The starting design is a 75-residue minibinder of three helices, set against an AraC effector-binding domain-containing protein from Enterococcus.

Target sequence: MTRISQILEKKLPEIQLLTLRRTIHFFEEYSEFVGEAVTKISQVLKKADSFPSSGPIVCFHNVDLEALDVEIGFQVAETIRETETINAVTLPACTVVTAIDLGPYEQSDPVMEELLNWIPANGYQQGGGIYYHYLNDNERPDTELLTEIYIPIKK

Starting design: QSSFRDIFEEFMDEIKKLKKKKKFDNDNDFMKYGYQVFKEIPDDSDDEVSELLYYFLLRVLASIVIRSYWRRERR

Structure prediction before any mutation:
């Protein structure tokens, strides 16, 4: 583990996403779910002659790994019409606590513990799920993988 | 107890071995091993400690899988 940023409170603007959200058994279903989400969202983007603004965003809405409420998406610059399976989602502007994590995975991860402890220590409650924004893909070696972790907060 | 650290280190050693195989379809192998580790977490452990272990499994496994598919789609 290596947190390479300060732990920050910041305001996120409203953003537009294309997403797939499902309750799954994480260990049995996540790989197929990810493949479905990435493929279908990419097809929607290609049909709209559009591109994602950045790498994928994964939100974990709970932590029950046997019934995990997970949402996978990509940010888009303008709203794109949803399909039967892919949702067009507007995340409203909100306040988050955030940090940036640098791989490799070999060490325990105090970043999540630090974020979860920061919230009550600063007079907040968790205001939503936990978001992982992947900033680069595995073309880079594990020691260079960057992930932004953010958690909506409320009073 | 200290068994959580041993579970963590063994998990990470196996993840490194699986990555060295260089197979594009190894994602299920990562998830299968992660499930074995998950089942070894004691039922009577402190809920706070167990949740941190669950978040750790999510961080590692979710990252490996999403980045792999993202890379494949970009090709």
């Amino acid at each position: 583990m290596t947190r390479i940023s300060q732990i920050l409170e910041k305001k996120l603007p409203e953003i537009q996403l294309l997403t797939l959200r499902r309750t799954i058994h994480f260990f049995e279903e996540y790989s197929e779910f990810v493949g479905e989400a990435v493929t279908k969202i990419s097809q929607v983007l290609k049909k709209a002659d559009s591109f994602p603004s950045s790498g994928p965003i994964v939100c974990f809405h709970n932590v029950d790994l046997e019934a995990l409420d997970v949402e996978i998406g990509f940010q888009v610059a303008e709203t794109i019409r949803e399909t039967e399976t892919i949702n067009a989602v507007t995340l409203p502007a909100c306040t988050v606590v955030t940090a940036i994590d640098l791989g490799p995975y070999e060490q325990s991860d105090p970043v999540m513990e630090e974020l979860l402890n920061w919230i009550p220590a600063n007079g907040y409650q968790q205001g939503g799920g936990i978001y992982y924004h992947y900033l680069n893909d595995n073309e880079r070696p594990d020691t260079e993988l960057l992930t932004e972790i953010y958690i909506p907060i409320k009073k | 107890q200290s068994s959580f650290r041993d579970i963590f280190e063994e998990f990470m050693d196996e993840i490194k071995k699986l990555k060295k195989k260089k197979k594009f379809d190894n994602d299920n192998d990562f998830m299968k091993y992660g499930y074995q580790v998950f089942k070894e977490i004691p039922d009577d452990s402190d809920d706070e400690v167990s949740e941190l272990l669950y978040y750790f499994l999510l961080r590692v496994l979710a990252s490996i899988v999403i980045r792999s598919y993202w890379r494949r789609e970009r090709r």

All structures and binding effects described here are computed, and none has been tested by experiment.

Helix 3 supplies most of the interface. Its Leu58, Leu61 and Ala62 meet a hydrophobic patch around target Phe26, while its Arg59 pairs with target Asp101 and Asp109. Farther along, binder Ile66, Arg67 and Trp70 gather around target Tyr134. Helix 1 lies beside target Tyr105 and Glu106, and helix 2 covers target Phe27.

## Trial 1

With F8Q/K16R/Y54K/I66M, the binder is predicted to bind more strongly than the starting design. The flexible Met66 keeps isoleucine's contacts with target Val34, Pro56 and Tyr134, and reaches Ile72 in place of Val58. Arg16 adds a hydrogen bond to the backbone of target Glu106. Binder Gln8 and Lys54 give up most of the packing of their aromatic predecessors. The gains may outweigh these losses, but no single substitution can be credited. This variant becomes the incumbent, the design on which further substitutions are made.

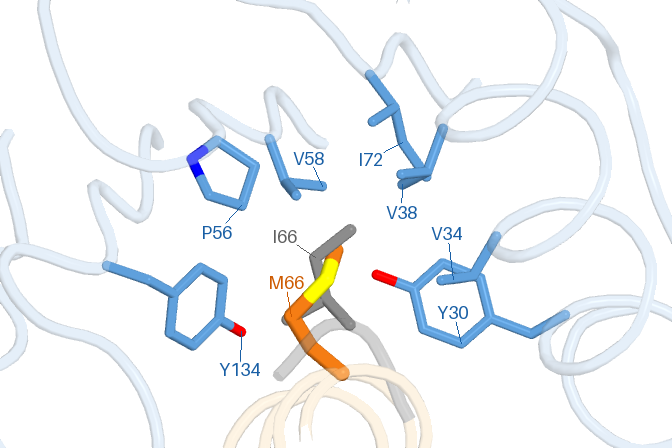
I66M near target Val34, Pro56, Ile72 and Tyr134, with the old side chain gray, the new one orange and target residues blue. In every panel, a dashed line is a polar contact in that particular model; a bond that most other predictions lack is treated as absent in the text.

## Trial 2

In this binder, K19T/S63Y reduces predicted binding. The short, neutral Thr19 loses lysine's salt bridges to target Glu106 and Asp142. Tyr63 trades serine's hydrogen bond to target Tyr134 for one to Asp142 and adds packing, but the binder shifts, perhaps to accommodate the ring. The incumbent stays.

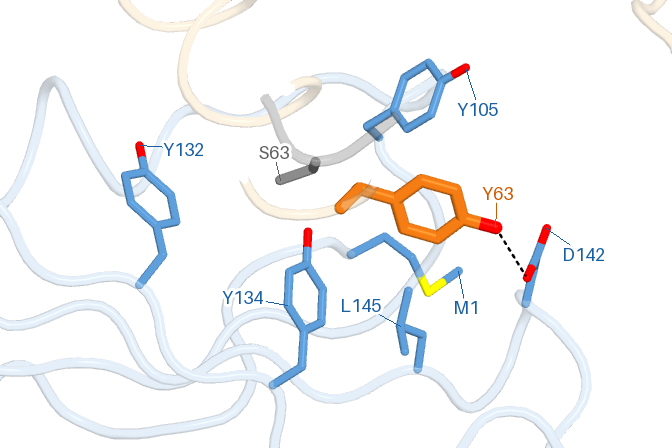
S63Y beside target Tyr105, Tyr134, Asp142 and Leu145.

## Trial 3

Upon M12S/Y35E/Y55I/A62G, the complex is expected to form about as readily as before. Glu35 loses tyrosine's hydrogen bonds and lies near the like-charged target Glu28, Ile55 no longer reaches target Leu116, and Gly62 only grazes the aromatic patch. New contacts may compensate, including a hydrogen bond from Ser12 to the backbone of target Glu106. None of the substitutions is kept.

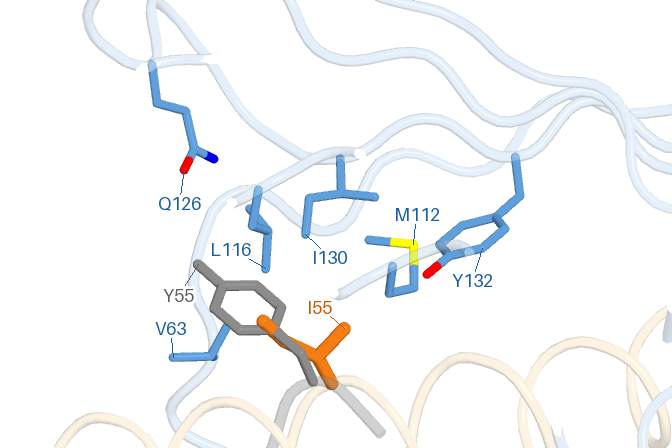
Y55I among target Val63, Met112, Leu116 and Ile130.

## Trial 4

Following G34V/L58K, the modelled complex shows severely impaired binding. The incumbent's Leu58 nestles among target Phe26, Phe60, Leu65 and Leu68, and its Gly34 just brushes target Phe27. The variant cannot be placed reliably, so its contacts are unknown. Burying a lysine's charge is a plausible cost, though valine may also crowd the interface. The incumbent stands.

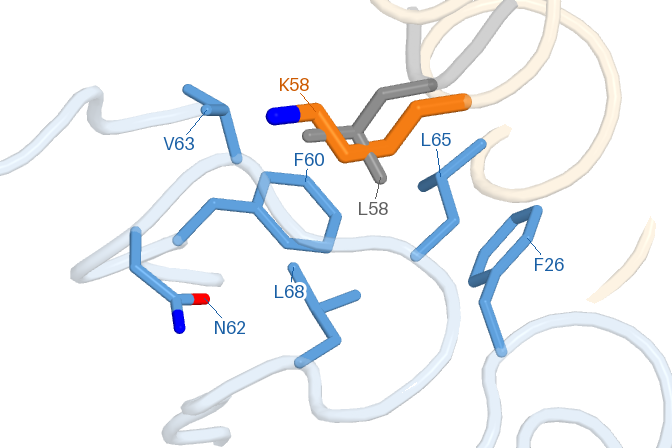
L58K with target Phe26, Phe60, Leu65 and Leu68.

## Trial 5

The predicted consequence of M31K/K54M is greatly weakened binding. Met31 lies against target Phe26 and Phe27, whereas Lys31 keeps only the latter, and binder Tyr35 loses its hydrogen bond to target His25. Met54 gains packing against target Leu65. Placing a charge beside the aromatic patch may be costly, but these modest changes do not fully explain so large a drop. Both substitutions are discarded.

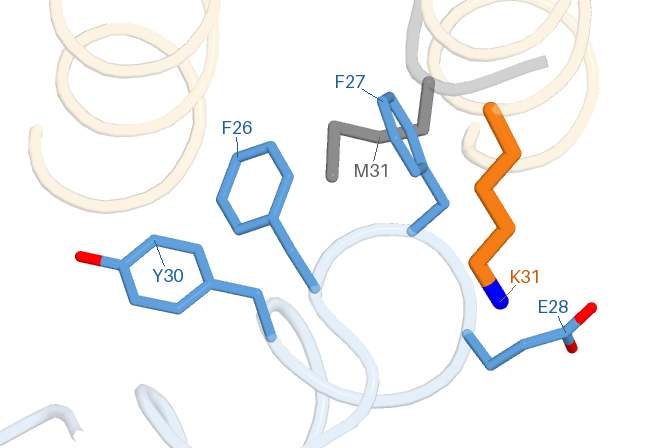
M31K next to target Phe26, Phe27 and Tyr30.

## Trial 6

For the M66I/R67I/W70L/E73Y variant, computed affinity stays about level with the incumbent's. Ile67 forfeits arginine's hydrogen bonds to target Asn136, Leu146 and Thr147, and Ile66 loses target Ile72. Meanwhile Ile67 meets target Tyr105, and binder Leu70 and Tyr73 both reach target Val38. New packing may therefore be able to offset this polar network. The incumbent is retained.

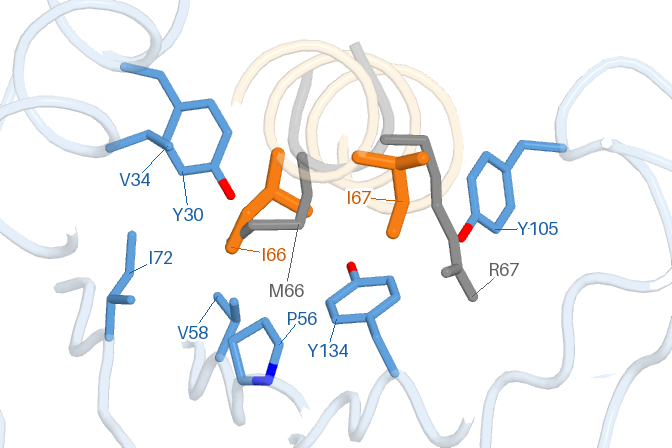
R67I and M66I near target Val34, Pro56, Tyr105 and Tyr134.

## Trial 7

With K19F/K54L/L58K/E73Y, the binder is predicted to bind far more weakly than the incumbent. No dependable bound arrangement emerges. Lysine again replaces the enclosed binder Leu58, and Phe19 cannot form salt bridges to target Glu106 and Asp142. The overlap with trial 4 points toward position 58 without isolating it. Nothing is carried forward.

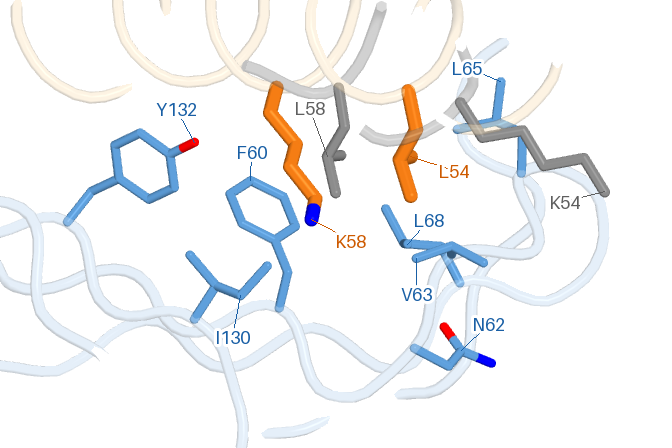
L58K and K54L with target Phe60, Val63, Leu65 and Leu68.

## Trial 8

In this binder, F38I/I64V/V65L/R67E sharply reduces modelled binding. Glu67 loses arginine's hydrogen bonds and brings a negative charge close to target Asp142. Ile38 gives up target Leu65 and Glu66, and the binder's new Leu65 no longer touches target Val34. Since isoleucine at position 67 is tolerated in trial 6, repulsion and lost packing seem likelier causes than the missing hydrogen bonds alone. The incumbent remains.

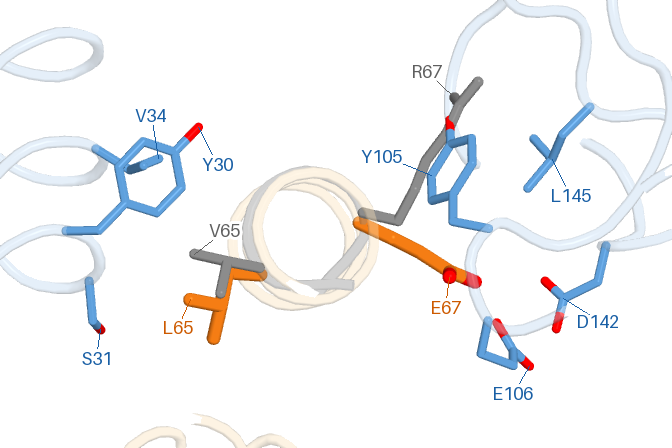
R67E and V65L near target Tyr30, Val34, Asp142 and Leu145.

## Trial 9

Upon G34L/E51Q/L58R/V60I, the complex is expected to form much less readily, and its geometry is uncertain. Of the replaced binder residues, only Leu58 makes substantial contact in the incumbent. Arginine probably suits those nonpolar surroundings as poorly as lysine does, although added bulk at binder position 34 could contribute. The variant is set aside.

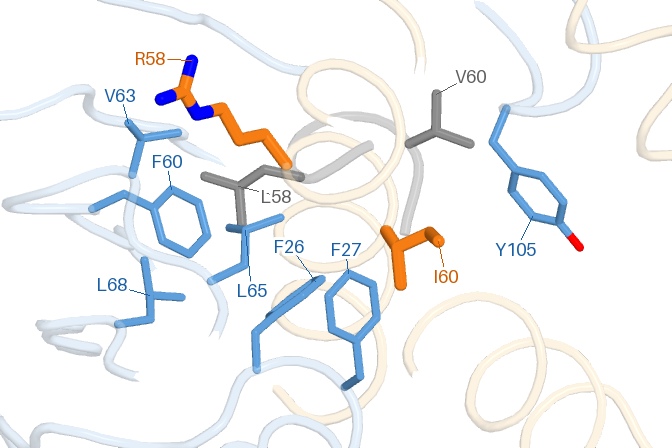
L58R and V60I, laid onto the earlier design's pose, with target Phe26, Phe60, Leu68 and Tyr105.

## Trial 10

Following I64W/V65F, the complex shows impaired predicted binding. Trp64 rests on target Tyr105 just as isoleucine does, finding no new partner. Phe65 keeps target Tyr30 and Ser31 but loses Val34, and the backbone of binder Arg67 loses its hydrogen bond to target Asn138. Large rings may fit here less snugly than compact side chains. Neither is kept.

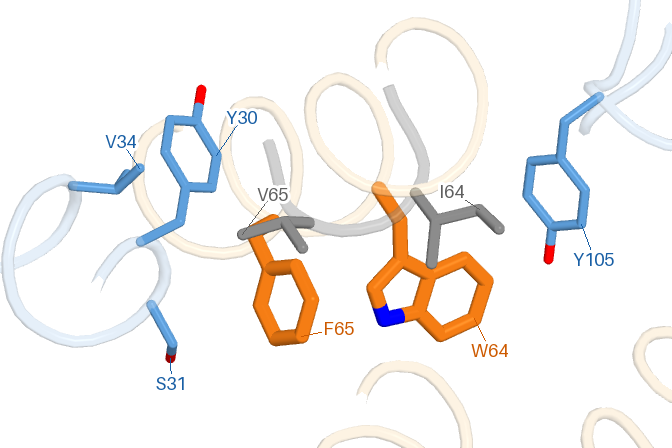
V65F and I64W beside target Tyr30, Ser31, Val34 and Tyr105.

## Trial 11

The computed consequence of E51K/L58N is much weaker binding, with no trustworthy placement of the binder. In the incumbent, Glu51 hardly meets target Val63, while Leu58 fills the hydrophobic pocket. Asparagine is uncharged but polar, so it probably replaces that packing poorly. The charge reversal at position 51 may add to the cost. The incumbent is unchanged.

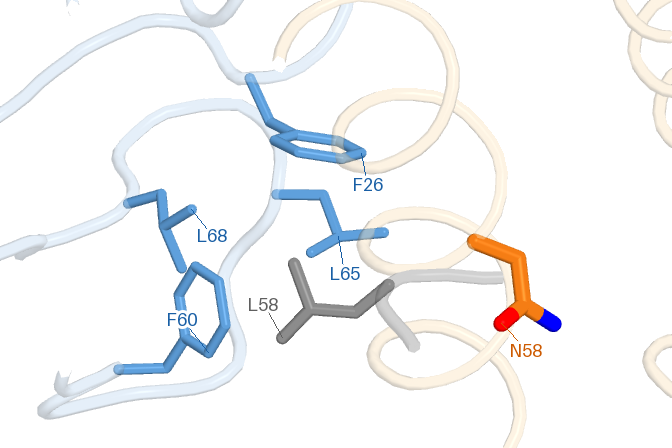
L58N, laid onto the earlier design's pose, with target Phe26, Phe60, Leu65 and Leu68.

## Trial 12

For the A62G/Y69E variant, predicted affinity rises relative to the incumbent. Glu69 keeps tyrosine's contacts with target Val34 and Gly35, drops Val38 and gains a hydrogen bond to Ser31. Gly62 surrenders most of alanine's packing, yet binder Lys54, Leu57 and Glu73 now settle against target Val63, Leu65 and Val38, respectively. The new bond and a small reseating of the helix may both help, though the two substitutions cannot be separated. This variant becomes the incumbent.

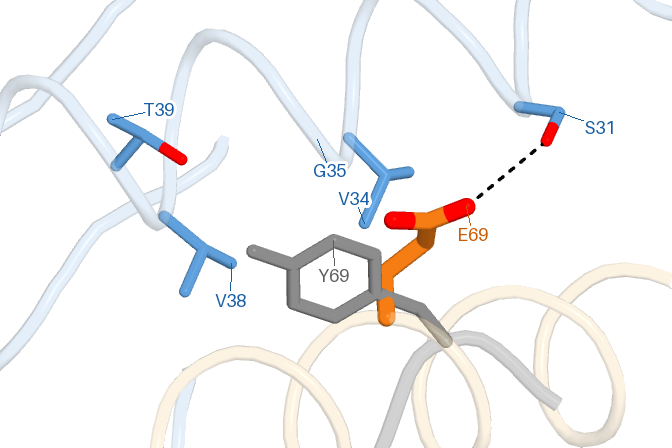
Y69E alongside target Ser31, Val34, Gly35 and Val38.

## Trial 13

With R5W/R16Y/D27N/R59F, the binder is expected to bind more weakly than the new incumbent. Arg59 forms salt bridges to target Asp101 and Asp109 and hydrogen bonds to target Thr2 and Gln107. Phenylalanine preserves the packing on target Val111 and Tyr132 but none of these polar links. Tyr16 also loses a hydrogen bond to the target backbone. New contacts from binder Trp5 and Asn27 apparently cannot compensate, and the incumbent stays.

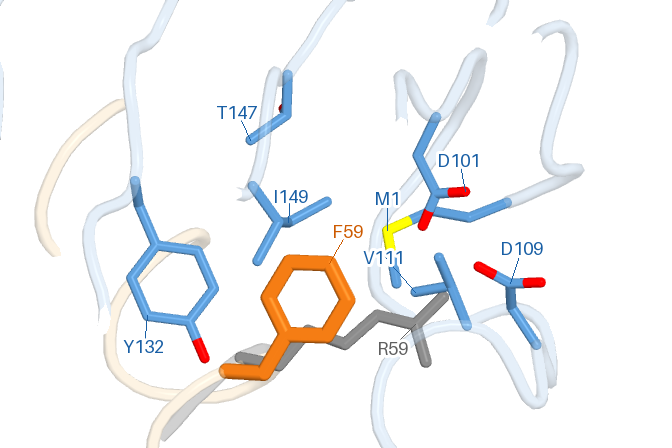
R59F among target Asp101, Asp109, Val111 and Tyr132.

## Trial 14

In this binder, D27S/E51Y lowers predicted binding. Both original residues make only glancing contact, whereas Ser27 hydrogen bonds to target Ser31 and Tyr51 leans on target Val63. Helix 1 also exchanges contacts with target Tyr105 for ones with Glu106. The local gains do not explain the decline, and the variant is dropped.

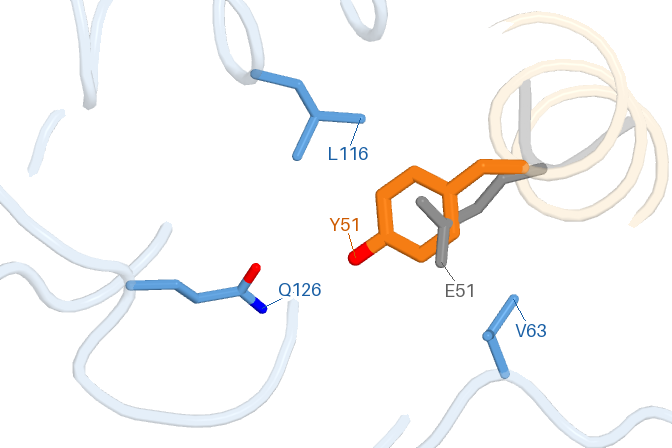
E51Y near target Val63, Leu116 and Gln126.

## Trial 15

Upon S45V/W70R, the modelled complex forms less readily. Binder position 45 lies in a loop and makes no lasting contact in either design. Trp70 spreads over target Gly55, Pro56, Tyr134, Asn136 and Asp137. Of these, arginine retains only Pro56, while adding target Phe74 and Asn138. Loss of the broad ring is the likelier cause, and the incumbent is kept.

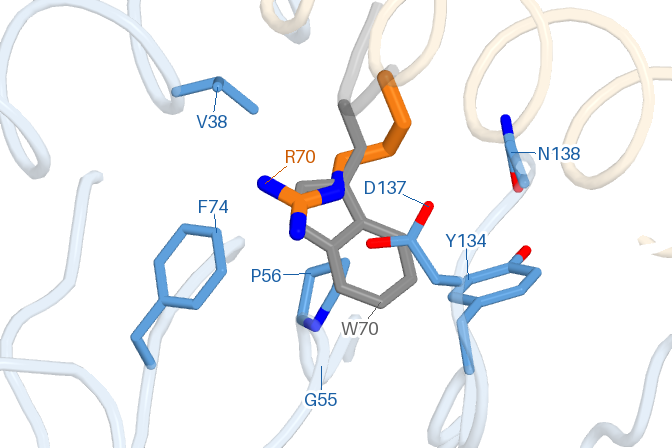
W70R with target Gly55, Pro56, Phe74 and Tyr134.

## Trial 16

Following F38Y/Y55F/V60L/E69W, predicted binding is greatly impaired, and the binder has no reliable position. Tryptophan removes the carboxylate at position 69, where the incumbent hydrogen bonds to target Ser31. The other substitutions alter side chains that touch target Phe27, Met112 and Gln107. Crowding is possible, but the cause cannot be assigned. The incumbent stands.

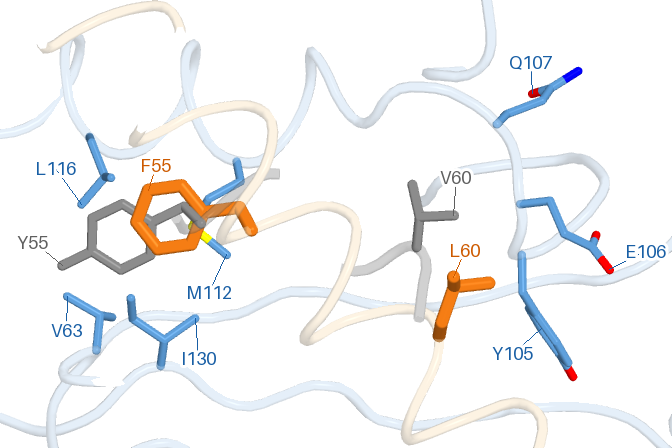
Y55F and V60L near target Val63, Gln107, Met112 and Leu116.

## Trial 17

The expected consequence of E51D/L58N is weakened binding. Asp51 makes no persistent contact, and Asn58 holds target Phe60 while losing Phe26, Leu65 and Leu68, which supports the case for leucine. The drop is smaller than in trial 11, but both the incumbent and the charge at position 51 differ. Neither substitution is adopted.

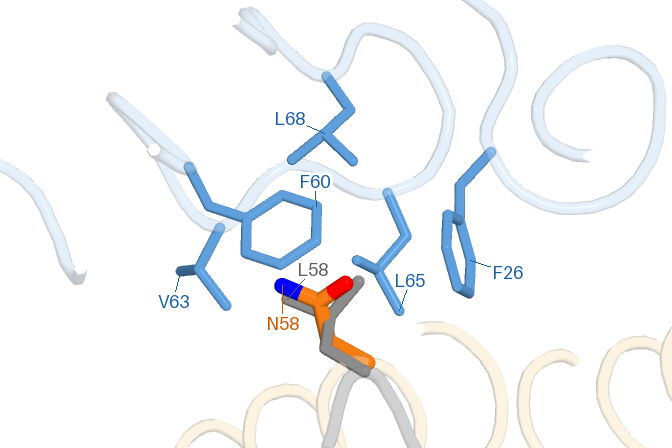
L58N among target Phe26, Phe60, Leu65 and Leu68.

## Trial 18

For the M12S/Y35E variant, computed affinity falls relative to the incumbent. Glu35 loses tyrosine's hydrogen bond and packing with target His25 and sits near the acidic target Glu28. Ser12 bonds to the backbone of target Glu106, but helix 1 loses contacts with target Tyr105. The same pair appears in the level result of trial 3, so its cost seems to depend on the surrounding sequence. The incumbent remains.

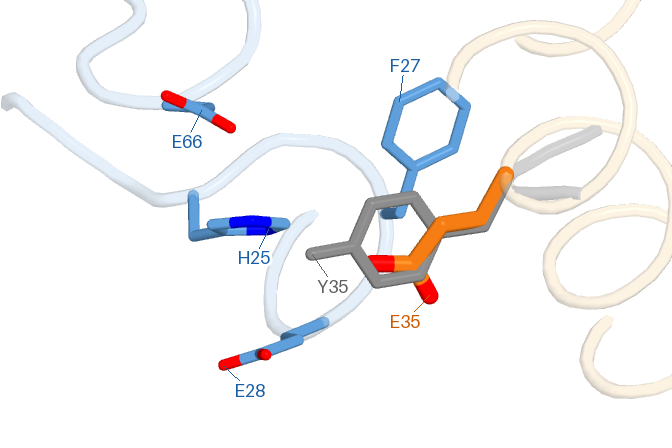
Y35E beside target His25, Phe27 and Glu28.

## The resulting design

The best design overall is that of trial 12. It carries F8Q/K16R/Y54K/A62G/I66M/Y69E and is predicted to bind far better than the start, with a confidently modelled interface.

Final design: QSSFRDIQEEFMDEIRKLKKKKKFDNDNDFMKYGYQVFKEIPDDSDDEVSELLKYFLLRVLGSIVMRSEWRRERR

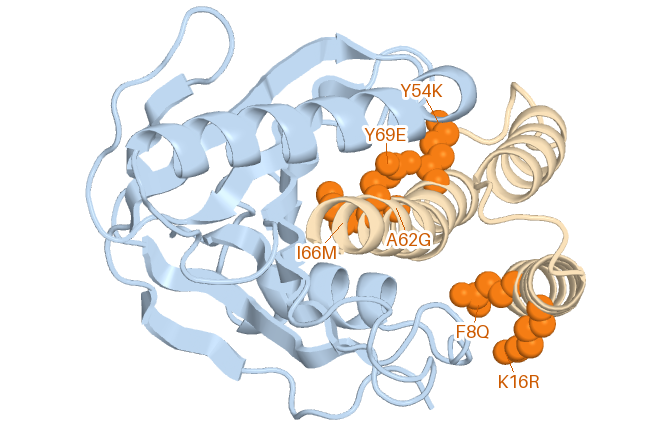
The whole final complex, with the target pale blue, the binder pale orange and side chains that differ from the start as orange spheres.

The predictions favor a helix 3 that combines hydrophobic packing with well-placed charges, although each preference is inferred from grouped substitutions. The clearest is for leucine at binder position 58, among target Phe26, Phe60, Leu65 and Leu68: every variant with a charged or polar residue there fares worse. They also favor Arg59 facing target Asp101 and Asp109, Met66 reaching target Ile72, and Glu69 beside target Ser31, together with a very small residue at binder position 62. Binder Arg67 and Trp70 suit the region around target Tyr134, though a jointly substituted, more hydrophobic set does about as well.

On the flanking helices, the favored designs keep Met31, Tyr35 and Phe38 around target Phe27, and Lys19 near target Asp142. The predictions argue against placing charge in the hydrophobic patch, large rings at binder positions 63 to 65, arginine at binder position 70, and acidic side chains beside target Asp142 or, less consistently, target Glu28.